Interviewer: How does a nanobody grip a surface where charged side chains and exposed strand backbone lie beside aromatic rings? That is the problem at this site on a DUF7264 domain-containing protein from Actinomycetes.

The target sequence is: MAGLGWTPYYEDINLRDGQDWITRIPRDAREGPIPAGTTTEVEWANGTTWAGEIEDDAVVFRVESEQADFIPQGTEHTIWVRYPNGDTETFDDYPFYVGKARRNAFTVRN

The starting nanobody is: QVQLQESGGGTVQPGGSLKLSCSAAPELYSSAAAMGWFRQAPGQEREFVAGIGWRWGRTYYADSVKGRFTISRDNAMNAVYLQMNSVKAEDTAVYYCAATTSPNYGFEPLFFDYWGQGTQVTVSS

A model of the two together, with the target as the first chain:
Amino acid sequence: MAGLGWTPYYEDINLRDGQDWITRIPRDAREGPIPAGTTTEVEWANGTTWAGEIEDDAVVFRVESEQADFIPQGTEHTIWVRYPNGDTETFDDYPFYVGKARRNAFTVRN
Amino acid sequence: QVQLQESGGGTVQPGGSLKLSCSAAPELYSSAAAMGWFRQAPGQEREFVAGIGWRWGRTYYADSVKGRFTISRDNAMNAVYLQMNSVKAEDTAVYYCAATTSPNYGFEPLFFDYWGQGTQVTVSS
């Protein structure tokens, strides 16, 4: 971690027309288990929001193509992780990833 | 049951201002993930105008209204408002308030499950 405050990872979200976007992002094991009650979501700059799940200490998204197809090329995203804060009865919000939507990049599947 | 009720529509001169209100049933307002304004002119599809997300409080605008319209919330009244300034003839439409309770949404009509009956805005000389 460098600088003041939390620094997110930088990664584009690759989207293809008609394809579901399914991803699993494991948490660094050195950070310990993900606290119960933690939530996660993708926030898009155009206002679109995709809720995710926490499974086995990983951030998991399954977004159907019907939803994913509405995100234009180059739209900025933040993937949030929201840890519950029992002391304030609120959430501590951390940007896990930031980046842009990258549509229909050439991809060869073997 | 009526879940969303728009008010404030009417006739306004070009360059004028108008404020629309949307009153939401308390249960819907408290469980909403987002609310927004959409509009439909005759022979056109319903289009997004302005929206506000509950979690972050962020506001979003169609390009055609940016800088002229402002959406806001009033938690005490369970309401959202649309302040329309510098109105143009192209703004003539029926304006609809809409809400979604789904954590997966975008500001497109298909993602919104709750709609008001609409209020007419007419921009004329």
């Amino acid at each position: 971690m460098a600088g003041l405050g939390w620094t997110p990872y930088y990664e584009d979200i690759n989207l293809r027309d008609g394809q579901d976007w399914i991803t699993r992002i494991p948490r660094d094991a050195r950070e310990g288990p993900i606290p119960a009650g933690t939530t996660t979501e993708v926030e898009w700059a155009n206002g679109t929001t995709w809720a995710g799940e926490i499974e086995d200490d990983a951030v998991v998204f399954r977004v159907e193509s019907e939803q994913a197809d509405f995100i234009p090329q180059g739209t900025e995203h933040t993937i949030w992780v929201r840890y519950p804060n029992g002391d304030t009865e609120t959430f501590d919000d951390y940007p896990f990833y930031v980046g842009k939507a990258r549509r229909n990049a050439f991809t060869v599947r073997n | 049951q009526v879940q969303l009720q728009e008010s404030g529509g009417g006739t306004v001169q070009p360059g004028g201002s108008l404020k629309l209100s949307c009153s939401a049933a308390p249960e819907l307002y408290s469980s909403a993930a987002a609310m927004g304004w959409f509009r439909q002119a005759p022979g056109q599809e319903r289009e997004f105008v302005a929206g506000i997300g509950w979690r972050w409080g962020r506001t979003y605008y169609a390009d055609s209204v940016k800088g002229r319209f402002t959406i806001s919330r009033d938690n005490a009244m369970n309401a959202v408002y649309l302040q329309m300034n510098s109105v143009k003839a192209e703004d003539t439409a029926v304006y609809y308030c809409a809400a979604t309770t789904s954590p997966n949404y975008g500001f497109e009509p298909l993602f919104f499950d709750y709609w008001g009956q609409g209020t007419q805005v007419t921009v004329s000389s």

Designer: Its CDR2 loop faces the target's Glu41, Glu43 and Arg82, while CDR3 follows the strand at Thr49 and Ala51 and reaches the helical residues Gln67 and Phe70. Numbering is sequential, without an antibody scheme. Every structure and effect on binding here is computed, and none is measured. Each mutant is made from, and compared with, the best design so far, called the reference.

Interviewer: The binder's Tyr105 lies against target Thr49, and their backbones share a hydrogen bond. What does Tyr105→Asn do?

Designer: It is predicted to destabilize the complex severely. No reliable binding arrangement emerges. Asparagine has the same backbone groups, so the ring probably helps hold them against the strand.

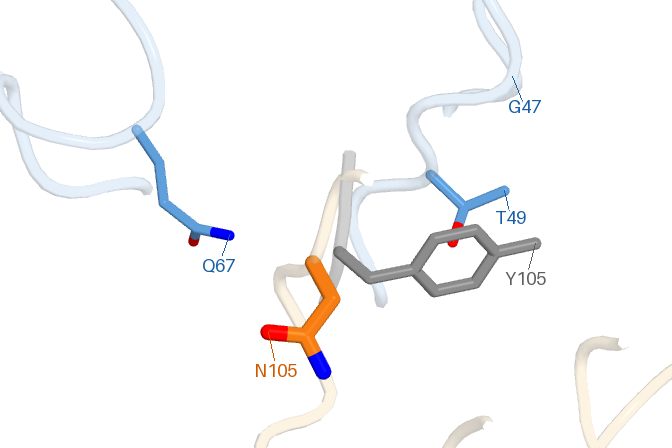
Tyr105→Asn near target Gly47, Thr49 and Gln67, with the old side chain gray, the new one orange and target residues blue. Dashes in these pictures mark polar contacts in a single prediction; only those that persist from model to model count as bonds in the text.

Interviewer: Binder Glu108 touches target Phe70. What about Glu108→Leu?

Designer: That mutant scores below the reference. Leucine still meets Phe70, but the binder's Leu110 no longer does. The added hydrophobic group may simply displace a useful neighbor.

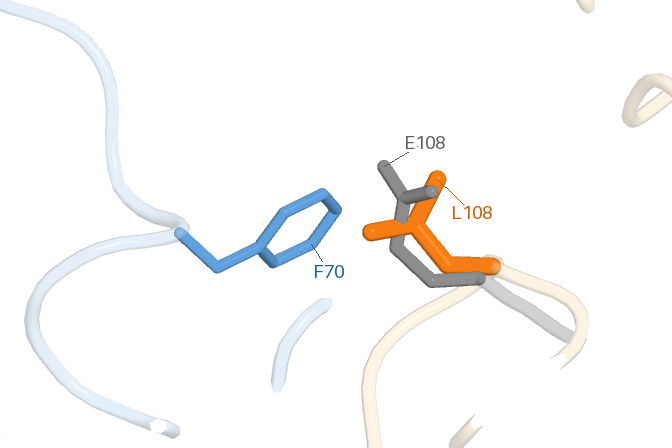
Glu108→Leu beside target Phe70.

Interviewer: And Pro103→Leu, where the proline rests on target Ala51?

Designer: It is predicted to be very damaging, and the nanobody cannot be placed with confidence. Leucine may fit poorly against the strand, or the loop may miss proline's rigidity, but neither cause is established.

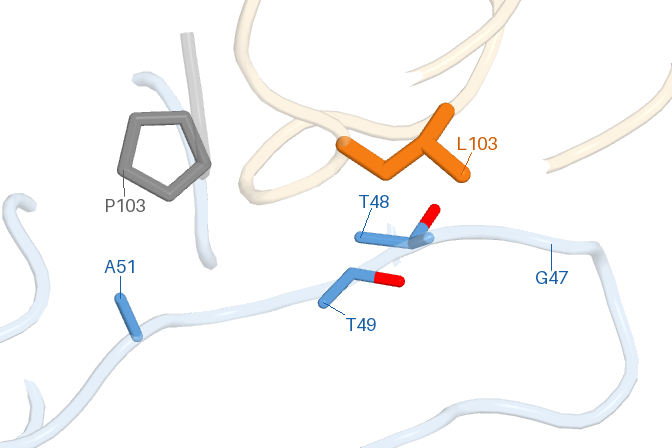
Pro103→Leu laid onto the reference pose, with target Gly47, Thr48, Thr49 and Ala51.

Interviewer: In CDR2, Tyr60 covers target Asn46 and Gly47. How does Tyr60→Ser fare?

Designer: It scores far below the reference. Serine only grazes Gly47, and binder Arg55 loses its salt bridge to target Glu41. The large ring probably helps position the rest of CDR2.

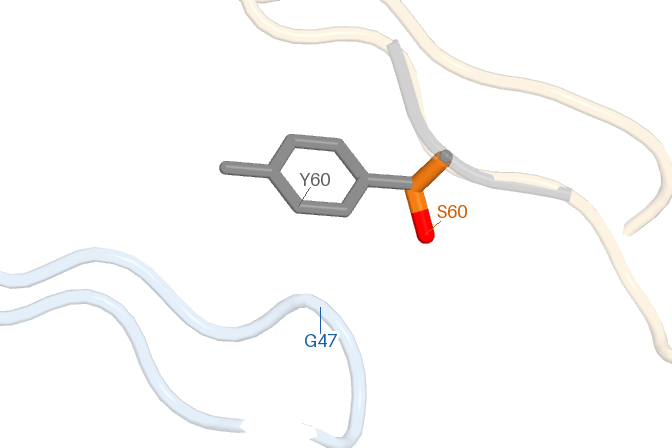
Tyr60→Ser near target Gly47, with the old binder laid onto the new pose.

Interviewer: Binder Phe111 sits against target Gln67 and Phe70. What follows from Phe111→Gly?

Designer: Binding is predicted to be greatly impaired, with no dependable pose. Glycine removes the side chain that covers this helical patch and loosens the backbone, and either could contribute.

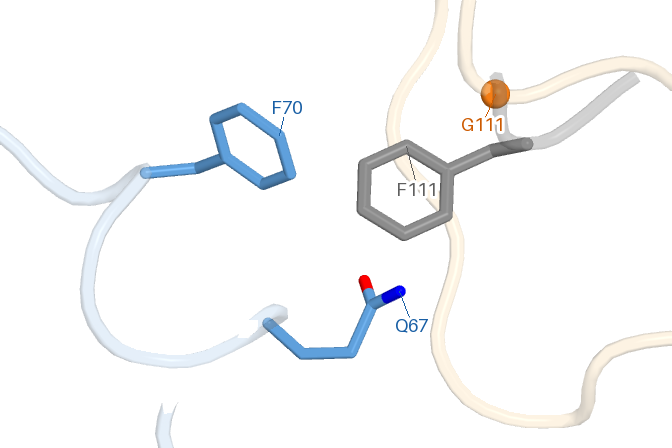
Phe111→Gly beside target Gln67 and Phe70.

Interviewer: Binder Asn104 hydrogen-bonds to the backbone of target Ala51. What happens with Asn104→Tyr?

Designer: The complex is predicted to be strongly destabilized, and its geometry becomes uncertain. A bulky ring probably cannot fit where the short amide approaches the strand.

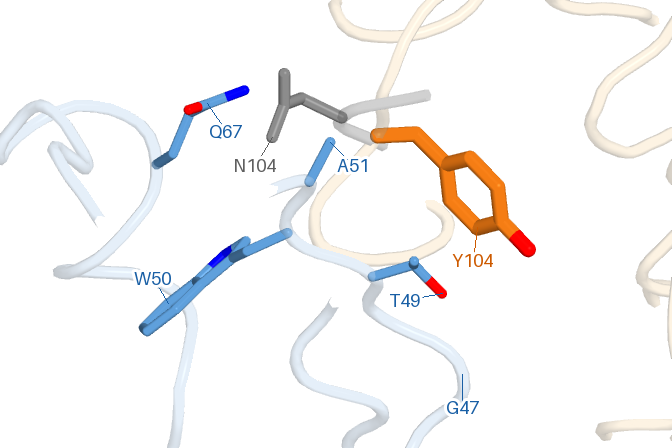
Asn104→Tyr laid onto the reference pose, near target Thr49, Trp50, Ala51 and Gln67.

Interviewer: Binder Trp56 hydrogen-bonds to target Glu41 and also touches Glu43, Trp80, Arg82 and Asp93. What about Trp56→Met?

Designer: It is predicted to improve binding and becomes the reference. Methionine gives up the hydrogen bond and the Asp93 contact but keeps the other packing. New hydrogen bonds link binder Arg55, Tyr60 and Tyr105 to target Arg82, Glu43 and Thr49, respectively, and the positive charges of Arg55 and Arg82 move apart. A slimmer, flexible side chain may let its neighbors settle better.

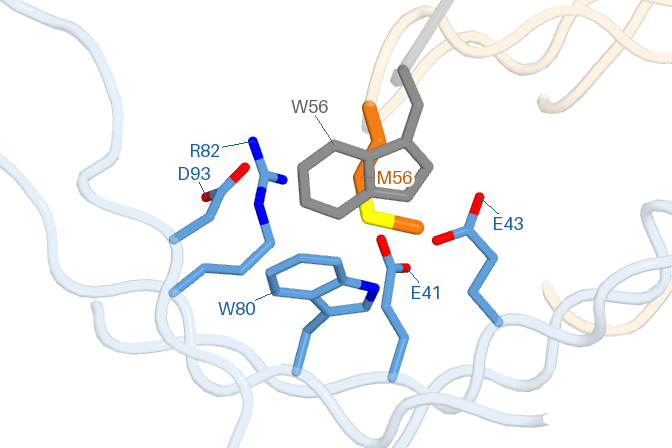
Trp56→Met among target Glu41, Glu43, Trp80, Arg82 and Asp93.

Interviewer: Binder Arg55 now has a salt bridge to target Glu41 and a backbone hydrogen bond to Arg82. What does Arg55→His do?

Designer: The substitution is predicted to impair binding. The backbone bond survives, but the salt bridge goes, presumably because histidine is shorter and mostly uncharged.

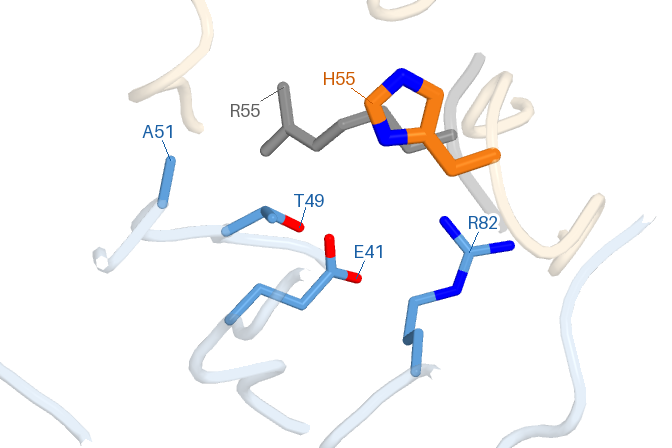
Arg55→His with target Glu41, Thr49, Ala51 and Arg82.

Interviewer: Binder Tyr105 now bonds to target Thr49 through both backbone and hydroxyl. How about Tyr105→Phe?

Designer: This scores below the reference. Ring packing and the backbone bond remain, so the missing hydroxyl is a plausible cause. Binder Arg55 also drifts back toward the like charge of target Arg82.

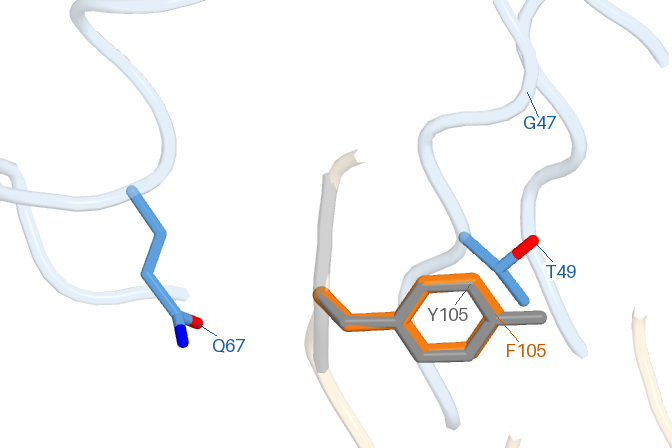
Tyr105→Phe near target Gly47, Thr49 and Gln67.

Interviewer: And Phe107→Ile, where the ring lies over target Gly47?

Designer: It is predicted to be tolerated, with no clear gain, so the reference keeps phenylalanine. Isoleucine also covers Gly47, suggesting that this contact needs no aromatic ring. Binder Tyr60 and Tyr105 lose their side-chain hydrogen bonds, which cautions against giving those bonds much weight.

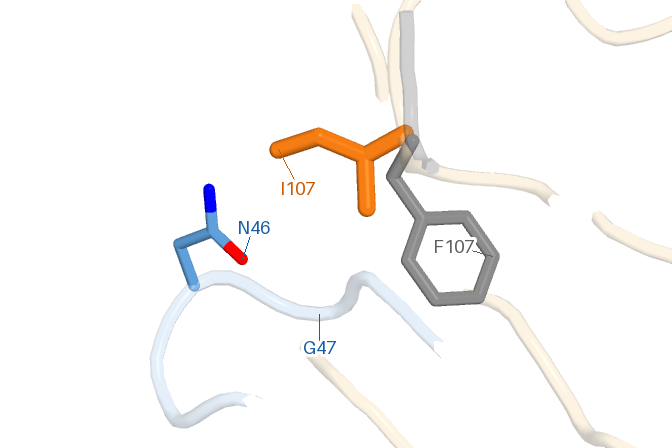
Phe107→Ile beside target Asn46 and Gly47.

Interviewer: Besides bonding to Ala51, binder Asn104 now touches target Trp50 and Gln67. What does Asn104→Ser do?

Designer: It scores about level with the reference and is not carried forward. Serine loses that packing but still bonds to the Ala51 backbone, so a small polar group appears sufficient.

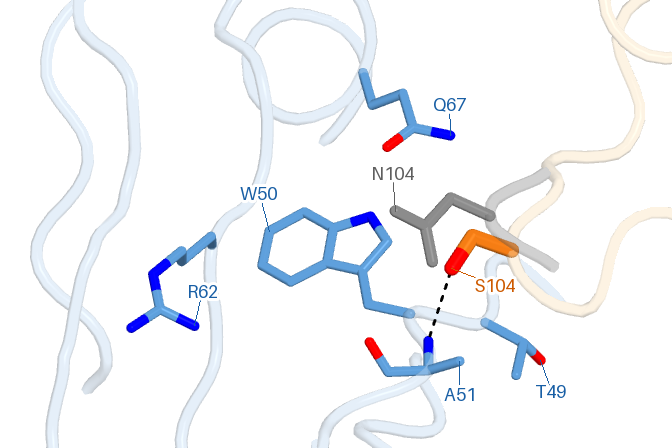
Asn104→Ser near target Thr49, Trp50, Ala51 and Gln67.

Interviewer: With the same asparagine contacts at stake, what about Asn104→Leu?

Designer: That is predicted to be highly damaging, leaving no trustworthy pose. Leucine is close to asparagine in size, but its side chain cannot hydrogen-bond, which probably leaves the Ala51 backbone without a partner.

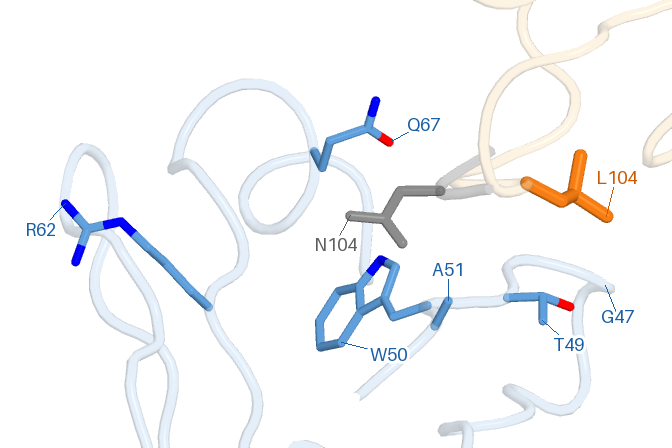
Asn104→Leu laid onto the reference pose, near target Trp50, Ala51, Arg62 and Gln67.

Interviewer: Binder Phe111 still meets target Gln67 and Phe70. How does Phe111→Leu fare?

Designer: It is predicted to stabilize the complex, and joins Met56 in the reference. Leucine keeps both contacts, while binder Arg58 gains a salt bridge to target Asp93. Taken with the glycine mutant, this suggests that hydrophobic bulk matters here, and that leucine's shape lets the nanobody seat better.

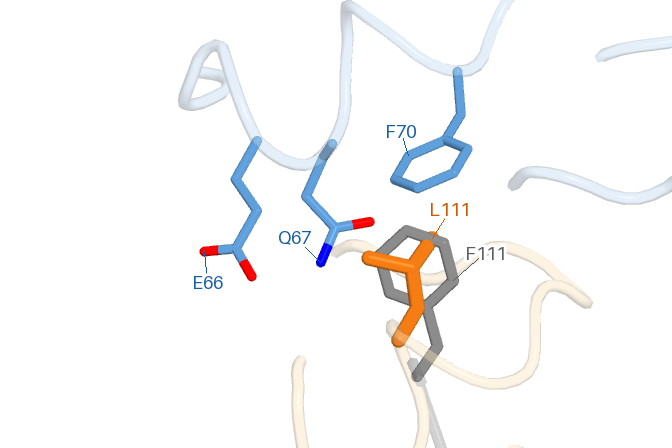
Phe111→Leu beside target Glu66, Gln67 and Phe70.

Interviewer: Binder Pro103 now shares a backbone hydrogen bond with target Ala51. What about Pro103→Lys?

Designer: Predicted binding is essentially unchanged, so proline stays. Lysine lacks that bond but leans on Ala51 and forms a salt bridge with target Glu53. The charge pair may offer compensation that leucine cannot, although the two mutants come from different references.

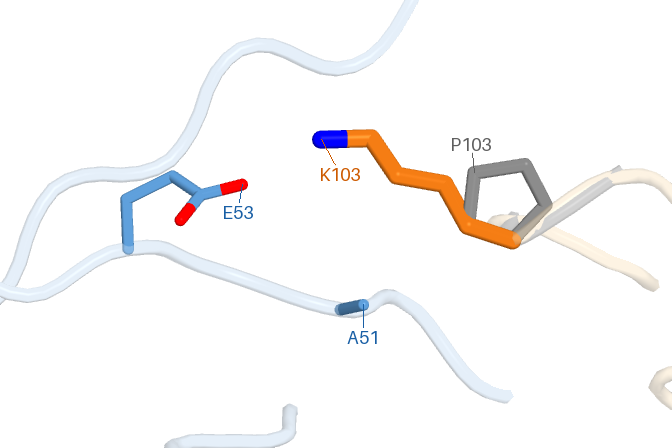
Pro103→Lys with target Ala51 and Glu53.

Interviewer: Binder Arg55 still pairs with target Glu41 and bonds through its backbone to Arg82. What does Arg55→Gln do?

Designer: It is predicted to impair binding sharply. Glutamine only brushes target Thr39, Glu41 and Arg82. Binder Met56 also loses contact with target Glu43, and binder Arg58 loses its bridge to Asp93, so the positive charge at 55 may anchor the whole loop.

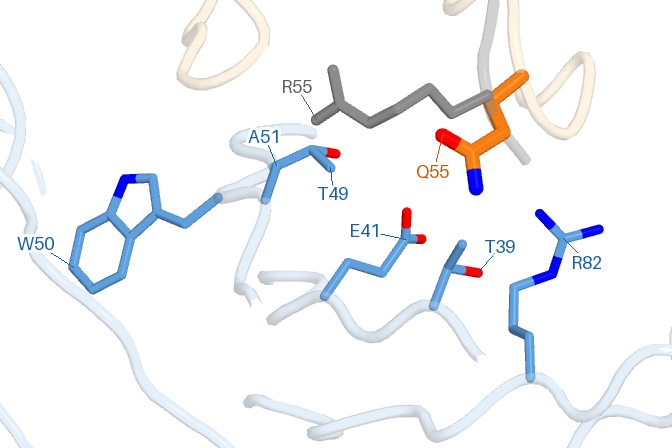
Arg55→Gln near target Thr39, Glu41 and Arg82.

Interviewer: And Arg55→His, replacing that same arginine now that Leu111 is present?

Designer: Here it scores far below the reference. Histidine again keeps only the backbone bond to Arg82, and this time Met56 also comes away from Glu43. That extra loss may explain the larger penalty.

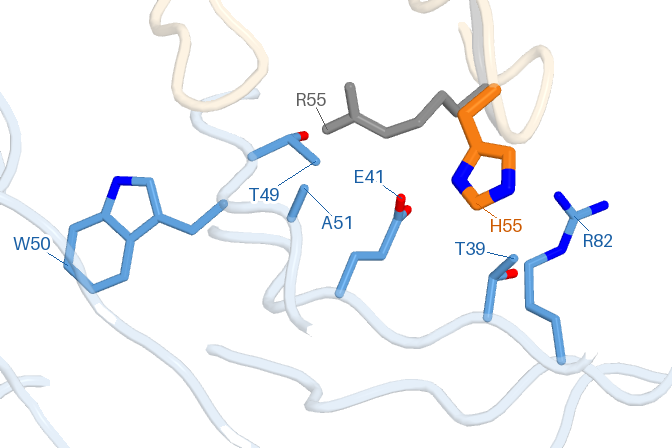
Arg55→His in the Leu111 background, near target Thr39, Glu41 and Arg82.

Interviewer: Binder Asn104 retains its contacts with target Trp50, Ala51 and Gln67, and its backbone now bonds to Gln67 too. What about Asn104→Val?

Designer: A large destabilization is predicted, with no convincing placement of the nanobody. Valine is small but branched and nonpolar, so smallness alone seems insufficient without a group that can bond to Ala51.

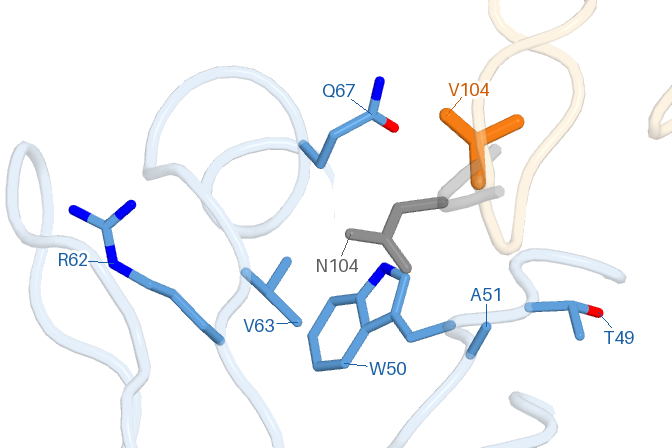
Asn104→Val laid onto the reference pose, near target Trp50, Ala51, Val63 and Gln67.

Interviewer: Which design comes out best overall?

Designer: Trp56→Met/Phe111→Leu, which scores above the starting nanobody and has a confidently predicted interface.

Its sequence is: QVQLQESGGGTVQPGGSLKLSCSAAPELYSSAAAMGWFRQAPGQEREFVAGIGWRMGRTYYADSVKGRFTISRDNAMNAVYLQMNSVKAEDTAVYYCAATTSPNYGFEPLLFDYWGQGTQVTVSS

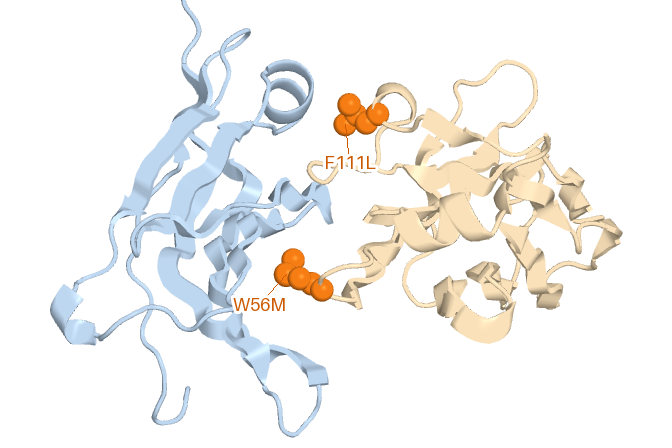
The final complex, with the target pale blue, the binder pale orange and the Trp56→Met/Phe111→Leu side chains as orange spheres.

Interviewer: What does this target want from a binder?

Designer: In CDR2, the predictions favor long, positive side chains facing the target's acids. Arg55 pairs with Glu41, and Arg58 with Glu43 and Asp93, although no mutant tests position 58. They prefer flexible methionine to tryptophan at 56, and a tyrosine ring at 60 over target Gly47.

In CDR3, they favor a small hydrogen-bonding residue at 104, asparagine or serine, against the target's Ala51 backbone, along with tyrosine at 105 on Thr49 and leucine at 111 against Gln67 and Phe70. Position 103 accepts proline or lysine, and 107 accepts phenylalanine or isoleucine.

They argue against removing the charge at 55, putting bulky or nonpolar groups at 104, cutting 60, 105 or 111 down to a small residue, and placing leucine at 103 or 108.